# Fitting a minibinder to a WXG100 family protein

The starting design was a helical minibinder of 63 residues, set against a WXG100 family type VII secretion target from Lachnospiraceae.

Target sequence: MASENIKIDYKKVESDINSIKSSANDKIEVSGNNINQSASSILHDAEGDFAGAIRIQLKNDKTLCSSMSEMINELATAVSNVLQTFKQSDASMSKKMNKGKGKKK

Starting binder: QSGEKIERAKEAMRRFAAGDPITKQEVFRAIREGVEEAKNRPLDPEALLELLRMMAAFVDLFQ

The two are predicted to dock like this:
């Protein structure tokens, strides 16, 4: 981050995106599933206001896990789209205006 | 400016990690707003990547 070169290292960023996405989503999904499985085992078919409140809290925790997973996926896609635009703009302006994509098309 | 929600999301995660009085719900709301900003505006990819890295680190705290 404190590198003298502030230029985007596209390969490193794409690798970081994939690592973050895969690792975080696996952790989030496993945690959410474990919460639900543990709740089912502990509560069984228990009823009443206390058991109901616990189920709501556990459902909220699972919902937060799912929300974080979705947000990580959405942000990773947004970063990838911006990176692709930068890569294409740099390459296209240099090559395709000079060589003429219009010649081929 | 175009990165306002993203900076707020990063700040929320920092405050949660530091033990400041901010709830998990408030952090998630701030993150949602930052992600929506990123989806609607093509911002600096380094800023988006930093947000993504901080979200991943927040997952470790969430566990």
């Amino acid at each position: 981050m404190a590198s003298e070169n502030i230029k985007i290292d596209y390969k490193k960023v794409e690798s970081d995106i994939n690592s973050i996405k895969s690792s975080a989503n696996d952790k989030i999904e496993v945690s959410g599933n474990n919460i639900n499985q543990s709740a089912s085992s502990i509560l069984h078919d228990a009823e009443g206001d206390f058991a109901g409140a616990i189920r709501i809290q556990l459902k909220n925790d699972k919902t937060l896990c799912s929300s974080m997973s979705e947000m990580i996926n959405e942000l990773a896609t947004a970063v990838s789209n911006v990176l692709q635009t930068f890569k294409q703009s740099d390459a296209s302006m240099s090559k395709k205006m000079n060589k003429g994509k219009g010649k081929k098309k | 400016q175009s990165g306002e929600k993203i900076e707020r999301a990063k700040e929320a995660m920092r405050r949660f990690a530091a033990g400041d009085p901010i709830t998990k719900q408030e952090v998630f709301r701030a993150i949602r707003e930052g992600v929506e900003e990123a989806k609607n505006r093509p911002l600096d990819p380094e800023a988006l990547l930093e947000l993504l890295r901080m979200m991943a680190a927040f997952v470790d705290l969430f566990q």

The binder laid its second and third helices along a hydrophobic face of the target. Its Phe28, Leu52 and Met55 covered a strip that included the target's Met68, Met71, Ile72 and Leu75, with salt bridges to the target's Asp16, Lys27 and Glu74 at the margins.

Every structure and binding effect described here was computed, and none was measured. Each mutant was built from, and compared with, the best design so far, called the incumbent. Changes were always to binder residues, and the residues they touched belonged to the target.

## Mutant 1

Pro42 to Gly altered a loop residue with no lasting target contact, and Leu49 to Met replaced a side chain resting on Val13. The prediction came out about level, so the starting design stayed. Met49 also reached Ile17 and Val79, but the wider contact brought the pair no net benefit.

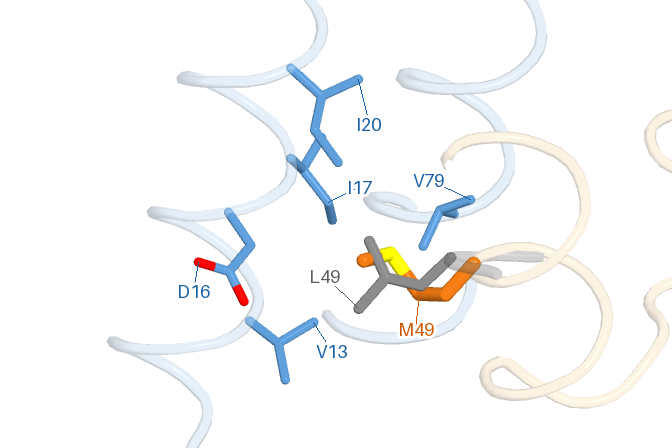
Leu49 to Met near the target's Val13, Ile17 and Val79, with the old side chain gray, the new one orange and target residues blue. These views use one predicted model apiece and draw its polar contacts as dashes; the text follows the consensus of the predictions, so the two can differ.

## Mutant 2

This mutant combined Ile31 to Leu, Lys39 to Arg and Gln63 to Asn. Ile31 had touched Met71, Lys39 had paired with Glu74, and Gln63 had grazed Lys27 and Ser31. It tied with the incumbent and was set aside. Leu31 added Met68 and Asn63 hydrogen-bonded to Ser31, while Arg39 lacked the salt bridge; gains and losses may have cancelled.

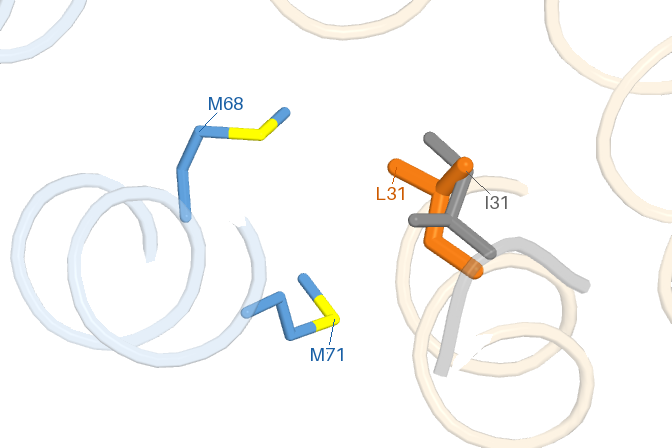
Ile31 to Leu beside the target's Met68 and Met71.

## Mutant 3

Ile31 to Met, next to Met71, accompanied Leu52 to Glu, at a position nestled among Ile17, Ile20, Ile72, Leu75 and Ala76. The mutant came out far behind in the prediction and could not be placed reliably. Glu52 was the likelier cause, since burying a carboxylate among hydrocarbons strips away its water without supplying a partner.

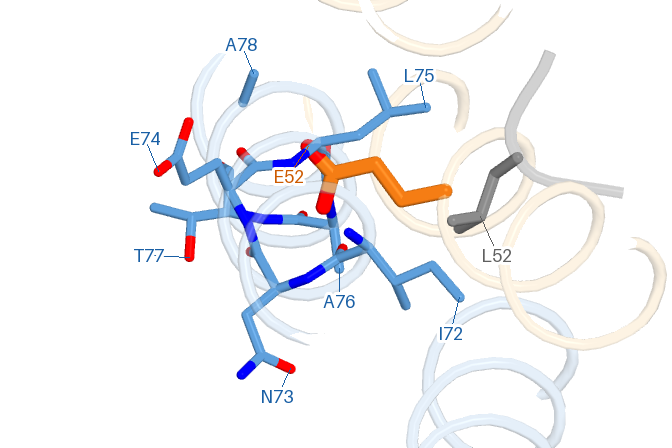
Leu52 to Glu, laid onto the earlier pose, near the target's Ile72, Leu75 and Ala76.

## Mutant 4

The changes were Gln25 to Glu, Phe28 to Val and Asp44 to Ser. Gln25 had brushed Leu64, Phe28 had covered Leu64, Met68 and Met71, and Asp44 had no steady partner. This mutant came out ahead in the prediction and became the incumbent.

The binder shifted: Glu25 lay against Leu64, Val28 met Ser67 and Met68, and Ser44 skimmed Phe86. The binder's Lys24 gained Cys65 and Met68, and its Val27 gained Met68, though its Lys39 lost the salt bridge. Removing the bulky ring may have let the second helix settle differently, but no change was tested alone.

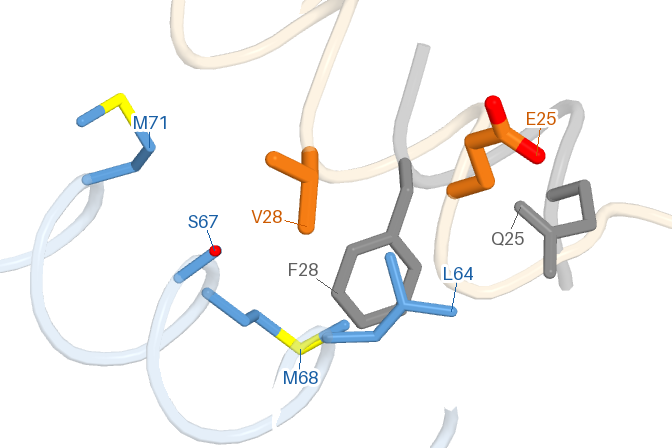
Phe28 to Val and Gln25 to Glu beside the target's Leu64, Ser67, Met68 and Met71.

## Mutant 5

Arg32 to Ile replaced a contact with Met71, and Leu51 to Lys one with Leu75 and Val79. The prediction put this pair far behind, with no dependable binding geometry. A charge facing those hydrophobic residues was probably costly, although Ile32 may have contributed.

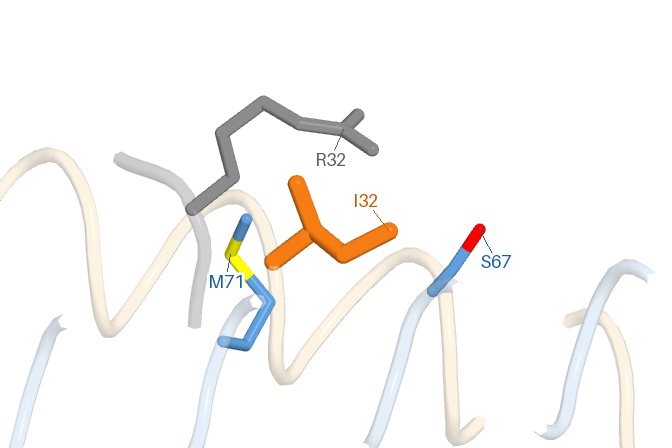
Arg32 to Ile near the target's Ser67 and Met71.

## Mutant 6

Val35 to Arg, Ala38 to Gly and Val59 to Gln came together. Val35 had rested on Glu74 and Leu75, Ala38 had grazed Leu75, Ala78 and Val82, and Val59 had met Ser23, Ala24 and Lys27. The mutant came out far behind, its modelled position uncertain. Long polar side chains probably fitted the valine sites poorly, and glycine can weaken a helix.

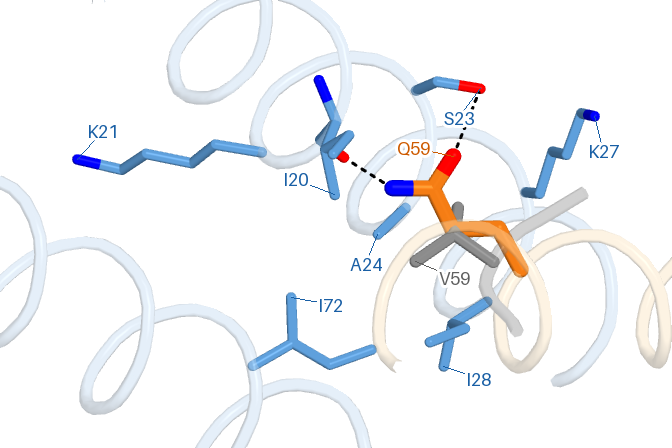
Val59 to Gln near the target's Ser23, Ala24 and Lys27.

## Mutant 7

Ile31 to Met was paired with Phe58 to Tyr. Ile31 had touched Met71, Ile72 and Leu75, and Phe58 had touched Met68 and Ile72. In the prediction, the incumbent stayed ahead. The binder moved, leaving Met31 on Met68 and Met71 and Tyr58 on Met68 alone. Its Lys24 lost Leu64, Cys65 and a salt bridge to Asp61. The added hydroxyl may have suited this oily patch poorly.

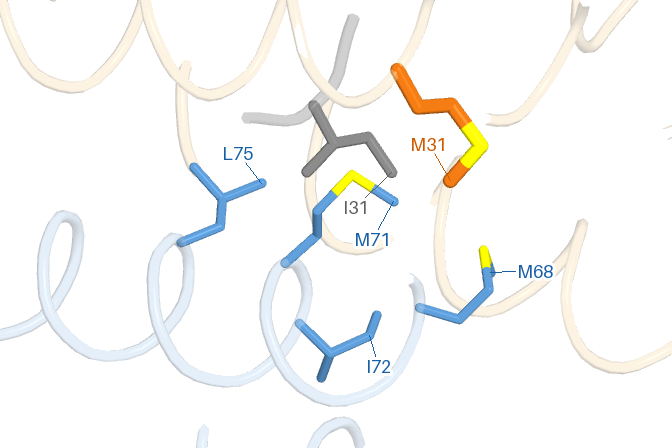
Ile31 to Met among the target's Met68, Met71, Ile72 and Leu75.

## Mutant 8

Lys5 to Gly lay away from the interface, while Leu43 to Ala shortened a loop residue that brushed Val79, Val82 and Phe86. This mutant came out behind in the prediction. Neither new residue held the target, and the binder shifted, again losing Lys24's contacts with Asp61, Leu64 and Cys65. Either the lost loop contact or a loosened first helix could have been responsible.

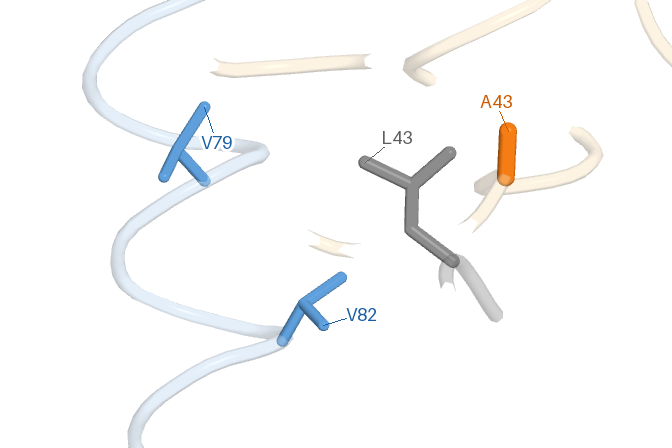
Leu43 to Ala near the target's Val79 and Val82.

## Mutant 9

Arg32 to Leu, Leu49 to Ile and Phe58 to Leu altered contacts with Met71, with Val13 (faintly), and with Met68 and Ile72, respectively. The prediction left the mutant far behind and gave no trustworthy pose. Leucine may have underfilled the ring's space, and position 32 had again turned hydrophobic, but these effects could not be separated.

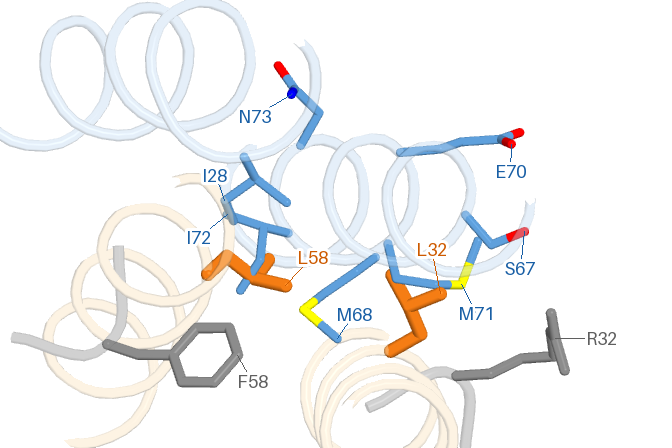
Phe58 to Leu and Arg32 to Leu, laid onto the earlier pose, near the target's Met68, Met71 and Ile72.

## Mutant 10

Glu25 to Val, Val28 to Ala and Phe62 to Ile each made a side chain smaller. Glu25 had touched Leu64, Val28 had touched Ser67 and Met68, and Phe62 had spanned Lys27, Ile28 and Met68. The mutant came out behind in the prediction. In a shifted pose, Val25 lost contact, Ala28 only skimmed Leu64 and Met71, and Ile62 moved to Leu64. Too little bulk probably remained around the target's Met68.

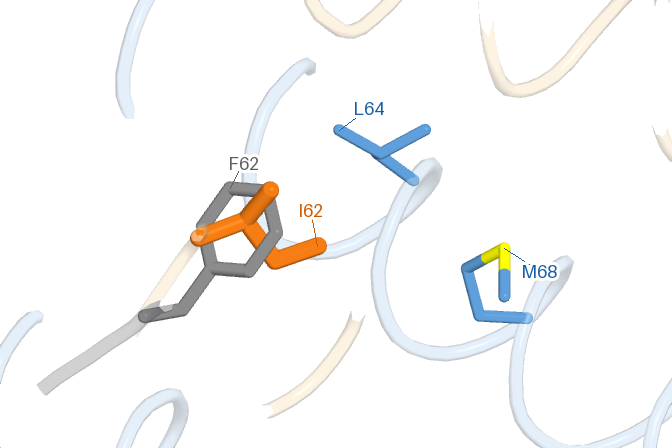
Phe62 to Ile, with the old binder laid onto the new pose, near the target's Leu64 and Met68.

## Mutant 11

Gln1 to Ser altered the free end of the binder, and Lys39 to Arg replaced a residue only grazing Glu74 and Ala78. The pair came out ahead in the prediction and took over as incumbent. Ser1 stayed clear of the target, whereas Arg39 formed a salt bridge with Glu74, the likely source of the gain. Arginine had made no such bridge in mutant 2, so its value seemed to depend on the pose.

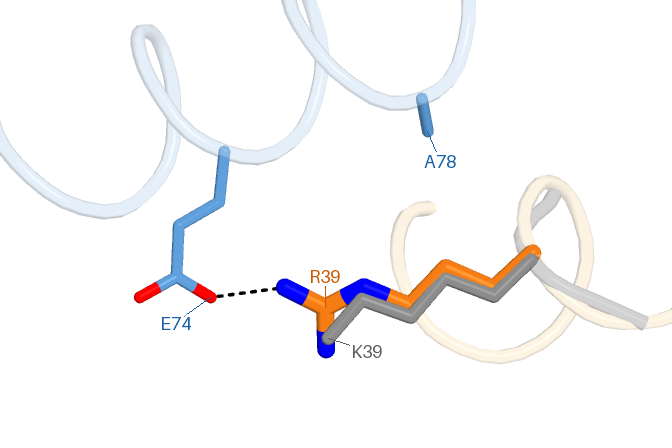
Lys39 to Arg beside the target's Glu74 and Ala78.

## Mutant 12

Ile31 to Leu, against Met71 and Ile72, was joined by Gly34 to Ala, at the fringe of Leu75. The prediction placed this mutant ahead, and both changes were kept. Each new residue had the same partners as before, and the binder's Leu51 lost Val79, so contacts did not explain the gain. Leucine and alanine favor helices more than the residues they replaced, which may have steadied the second helix.

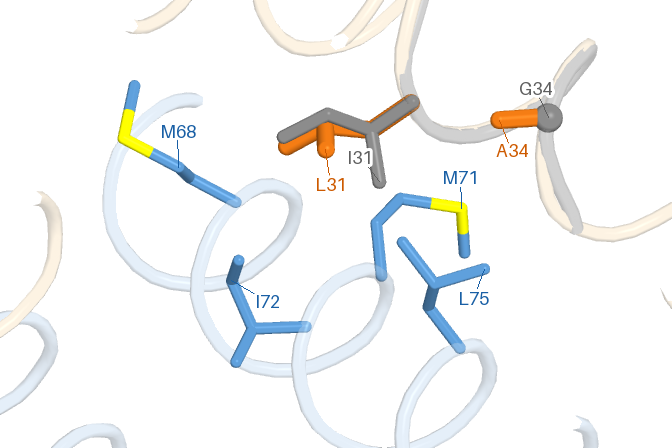
Ile31 to Leu and Gly34 to Ala near the target's Met71, Ile72 and Leu75.

## Mutant 13

Leu31 to Ile restored the original residue beside Met71 and Ile72, while Met54 to Tyr altered a position without steady target contact. The mutant came out far behind in the prediction. Ile31 traded Ile72 for Met68, Tyr54 found no partner, and the binder's Lys24 and Val27 slid off Met68. Earlier incumbents had carried isoleucine, so the tyrosine, or a poorer fit beside the binder's Ala34, may have contributed.

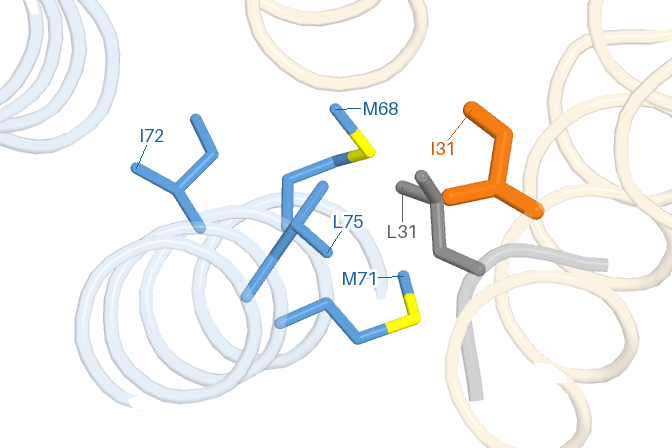
Leu31 to Ile among the target's Met68, Met71, Ile72 and Leu75.

## Mutant 14

Arg32 to Ser shortened a residue lying on Met71, and Leu43 to Ile reshaped one brushing Val79, Val82 and Phe86. The prediction came out roughly even, and the incumbent stayed. Ser32 only grazed Met71, while Ile43 settled onto Val82. Arginine thus appeared dispensable at position 32, at least in this combination.

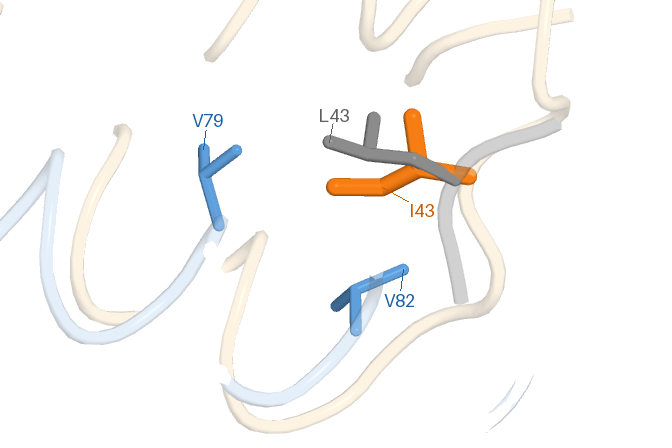
Leu43 to Ile beside the target's Val79 and Val82.

## Mutant 15

Ala34 to Leu and Val35 to Ile enlarged residues near Leu75, with Val35 also touching Glu74. Pro45 to Gln replaced a contact with Ile6 and Phe86. This mutant finished far behind in the prediction. Leu34 pressed on Leu75, Ile35 added Met71, and Gln45 met Ile8 and Phe86. These contacts did not explain the decline; crowding, or losing proline at the start of the third helix, might have.

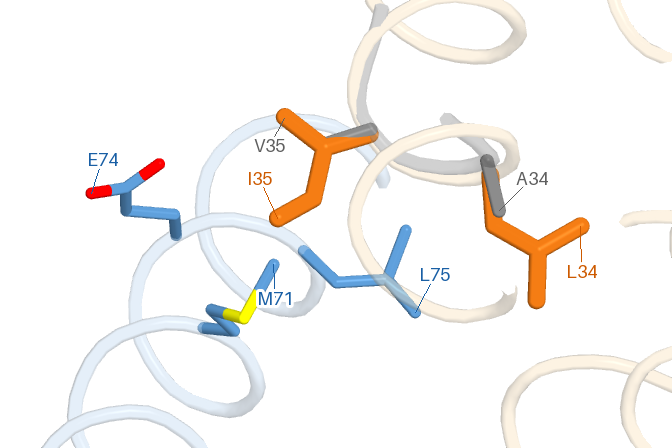
Val35 to Ile and Ala34 to Leu near the target's Met71, Glu74 and Leu75.

## Mutant 16

Val35 to Phe put a ring beside Glu74 and Leu75, and Phe62 to Gln removed one from Lys27, Ile28 and Met68. The prediction had the mutant far behind. Phe35 added Met71, but Gln62 lost the target, and the shifted binder's Lys24 left Leu64, Cys65 and Met68. Extra bulk in the middle and a lost anchor at the end probably unseated the helices.

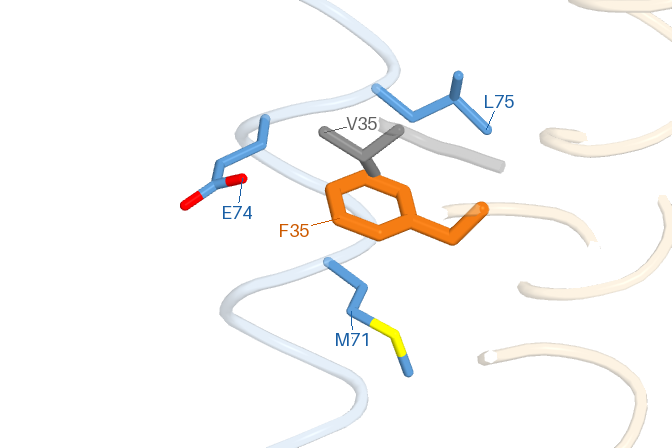
Val35 to Phe near the target's Met71, Glu74 and Leu75.

## Mutant 17

Leu31 to Ile and Arg32 to Phe altered neighbors that both touched Met71, with Leu31 also reaching Ile72. The mutant came out far behind in the prediction. Phe32 kept Met71, Ile31 again swapped Ile72 for Met68, and the binder's Lys24 lost its packing as the pose moved. The repeat of mutant 13's pattern suggested that leucine helped hold the pose, though neither mutant isolated it.

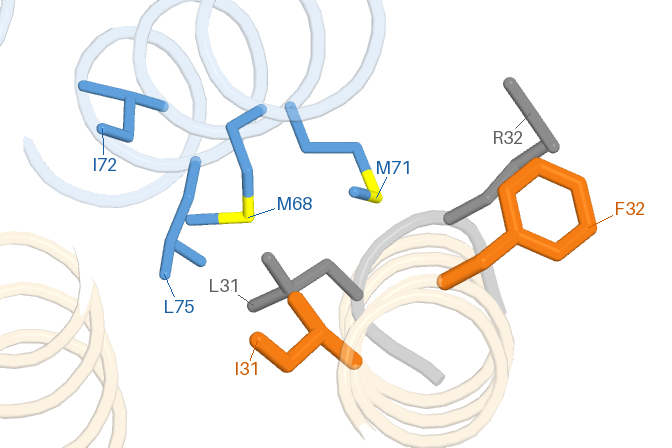
Leu31 to Ile and Arg32 to Phe near the target's Met68, Met71 and Ile72.

## What this target wants from a binder

The best design was mutant 12, which carried the changes from mutants 4 and 11 along with its own. It came out far ahead of the start in the prediction, with a confidently modelled interface.

Final binder: SSGEKIERAKEAMRRFAAGDPITKEEVVRALREAVEEARNRPLSPEALLELLRMMAAFVDLFQ

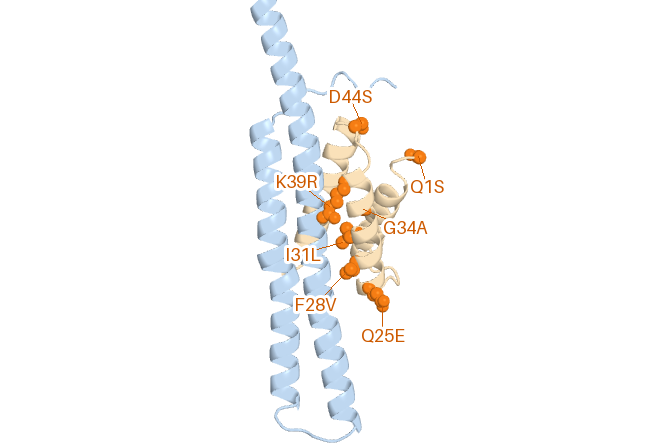
The final complex, with the target pale blue, the binder pale orange and side chains that differ from the start as orange spheres.

The predictions favored a continuous hydrophobic surface. The binder's Leu31, Leu48, Leu51, Leu52 and Met55 covered the target's strip from Met71 to Phe86, along with its Ile17 and Ile20. The binder's Val27, Val28, Phe58 and Phe62 surrounded the target's Met68. Compact side chains suited binder positions 28, 34, 35 and 59, and phenylalanine suited 58 and 62.

Charges were favored at the margins, where the binder's Lys24, Arg39 and Asp60 paired with the target's Asp61, Glu74 and Lys27, respectively. Lys24 also lay on the target's Cys65, a contact lost in every trailing mutant that settled into a shifted pose.

Because changes came in groups, the warnings remain inferences. The predictions argued against charges at binder positions 51 and 52, larger residues at 35, hydrophobic replacements at 32, and giving up either Phe58 or Phe62. They favored keeping both helices seated over adding contacts for their own sake.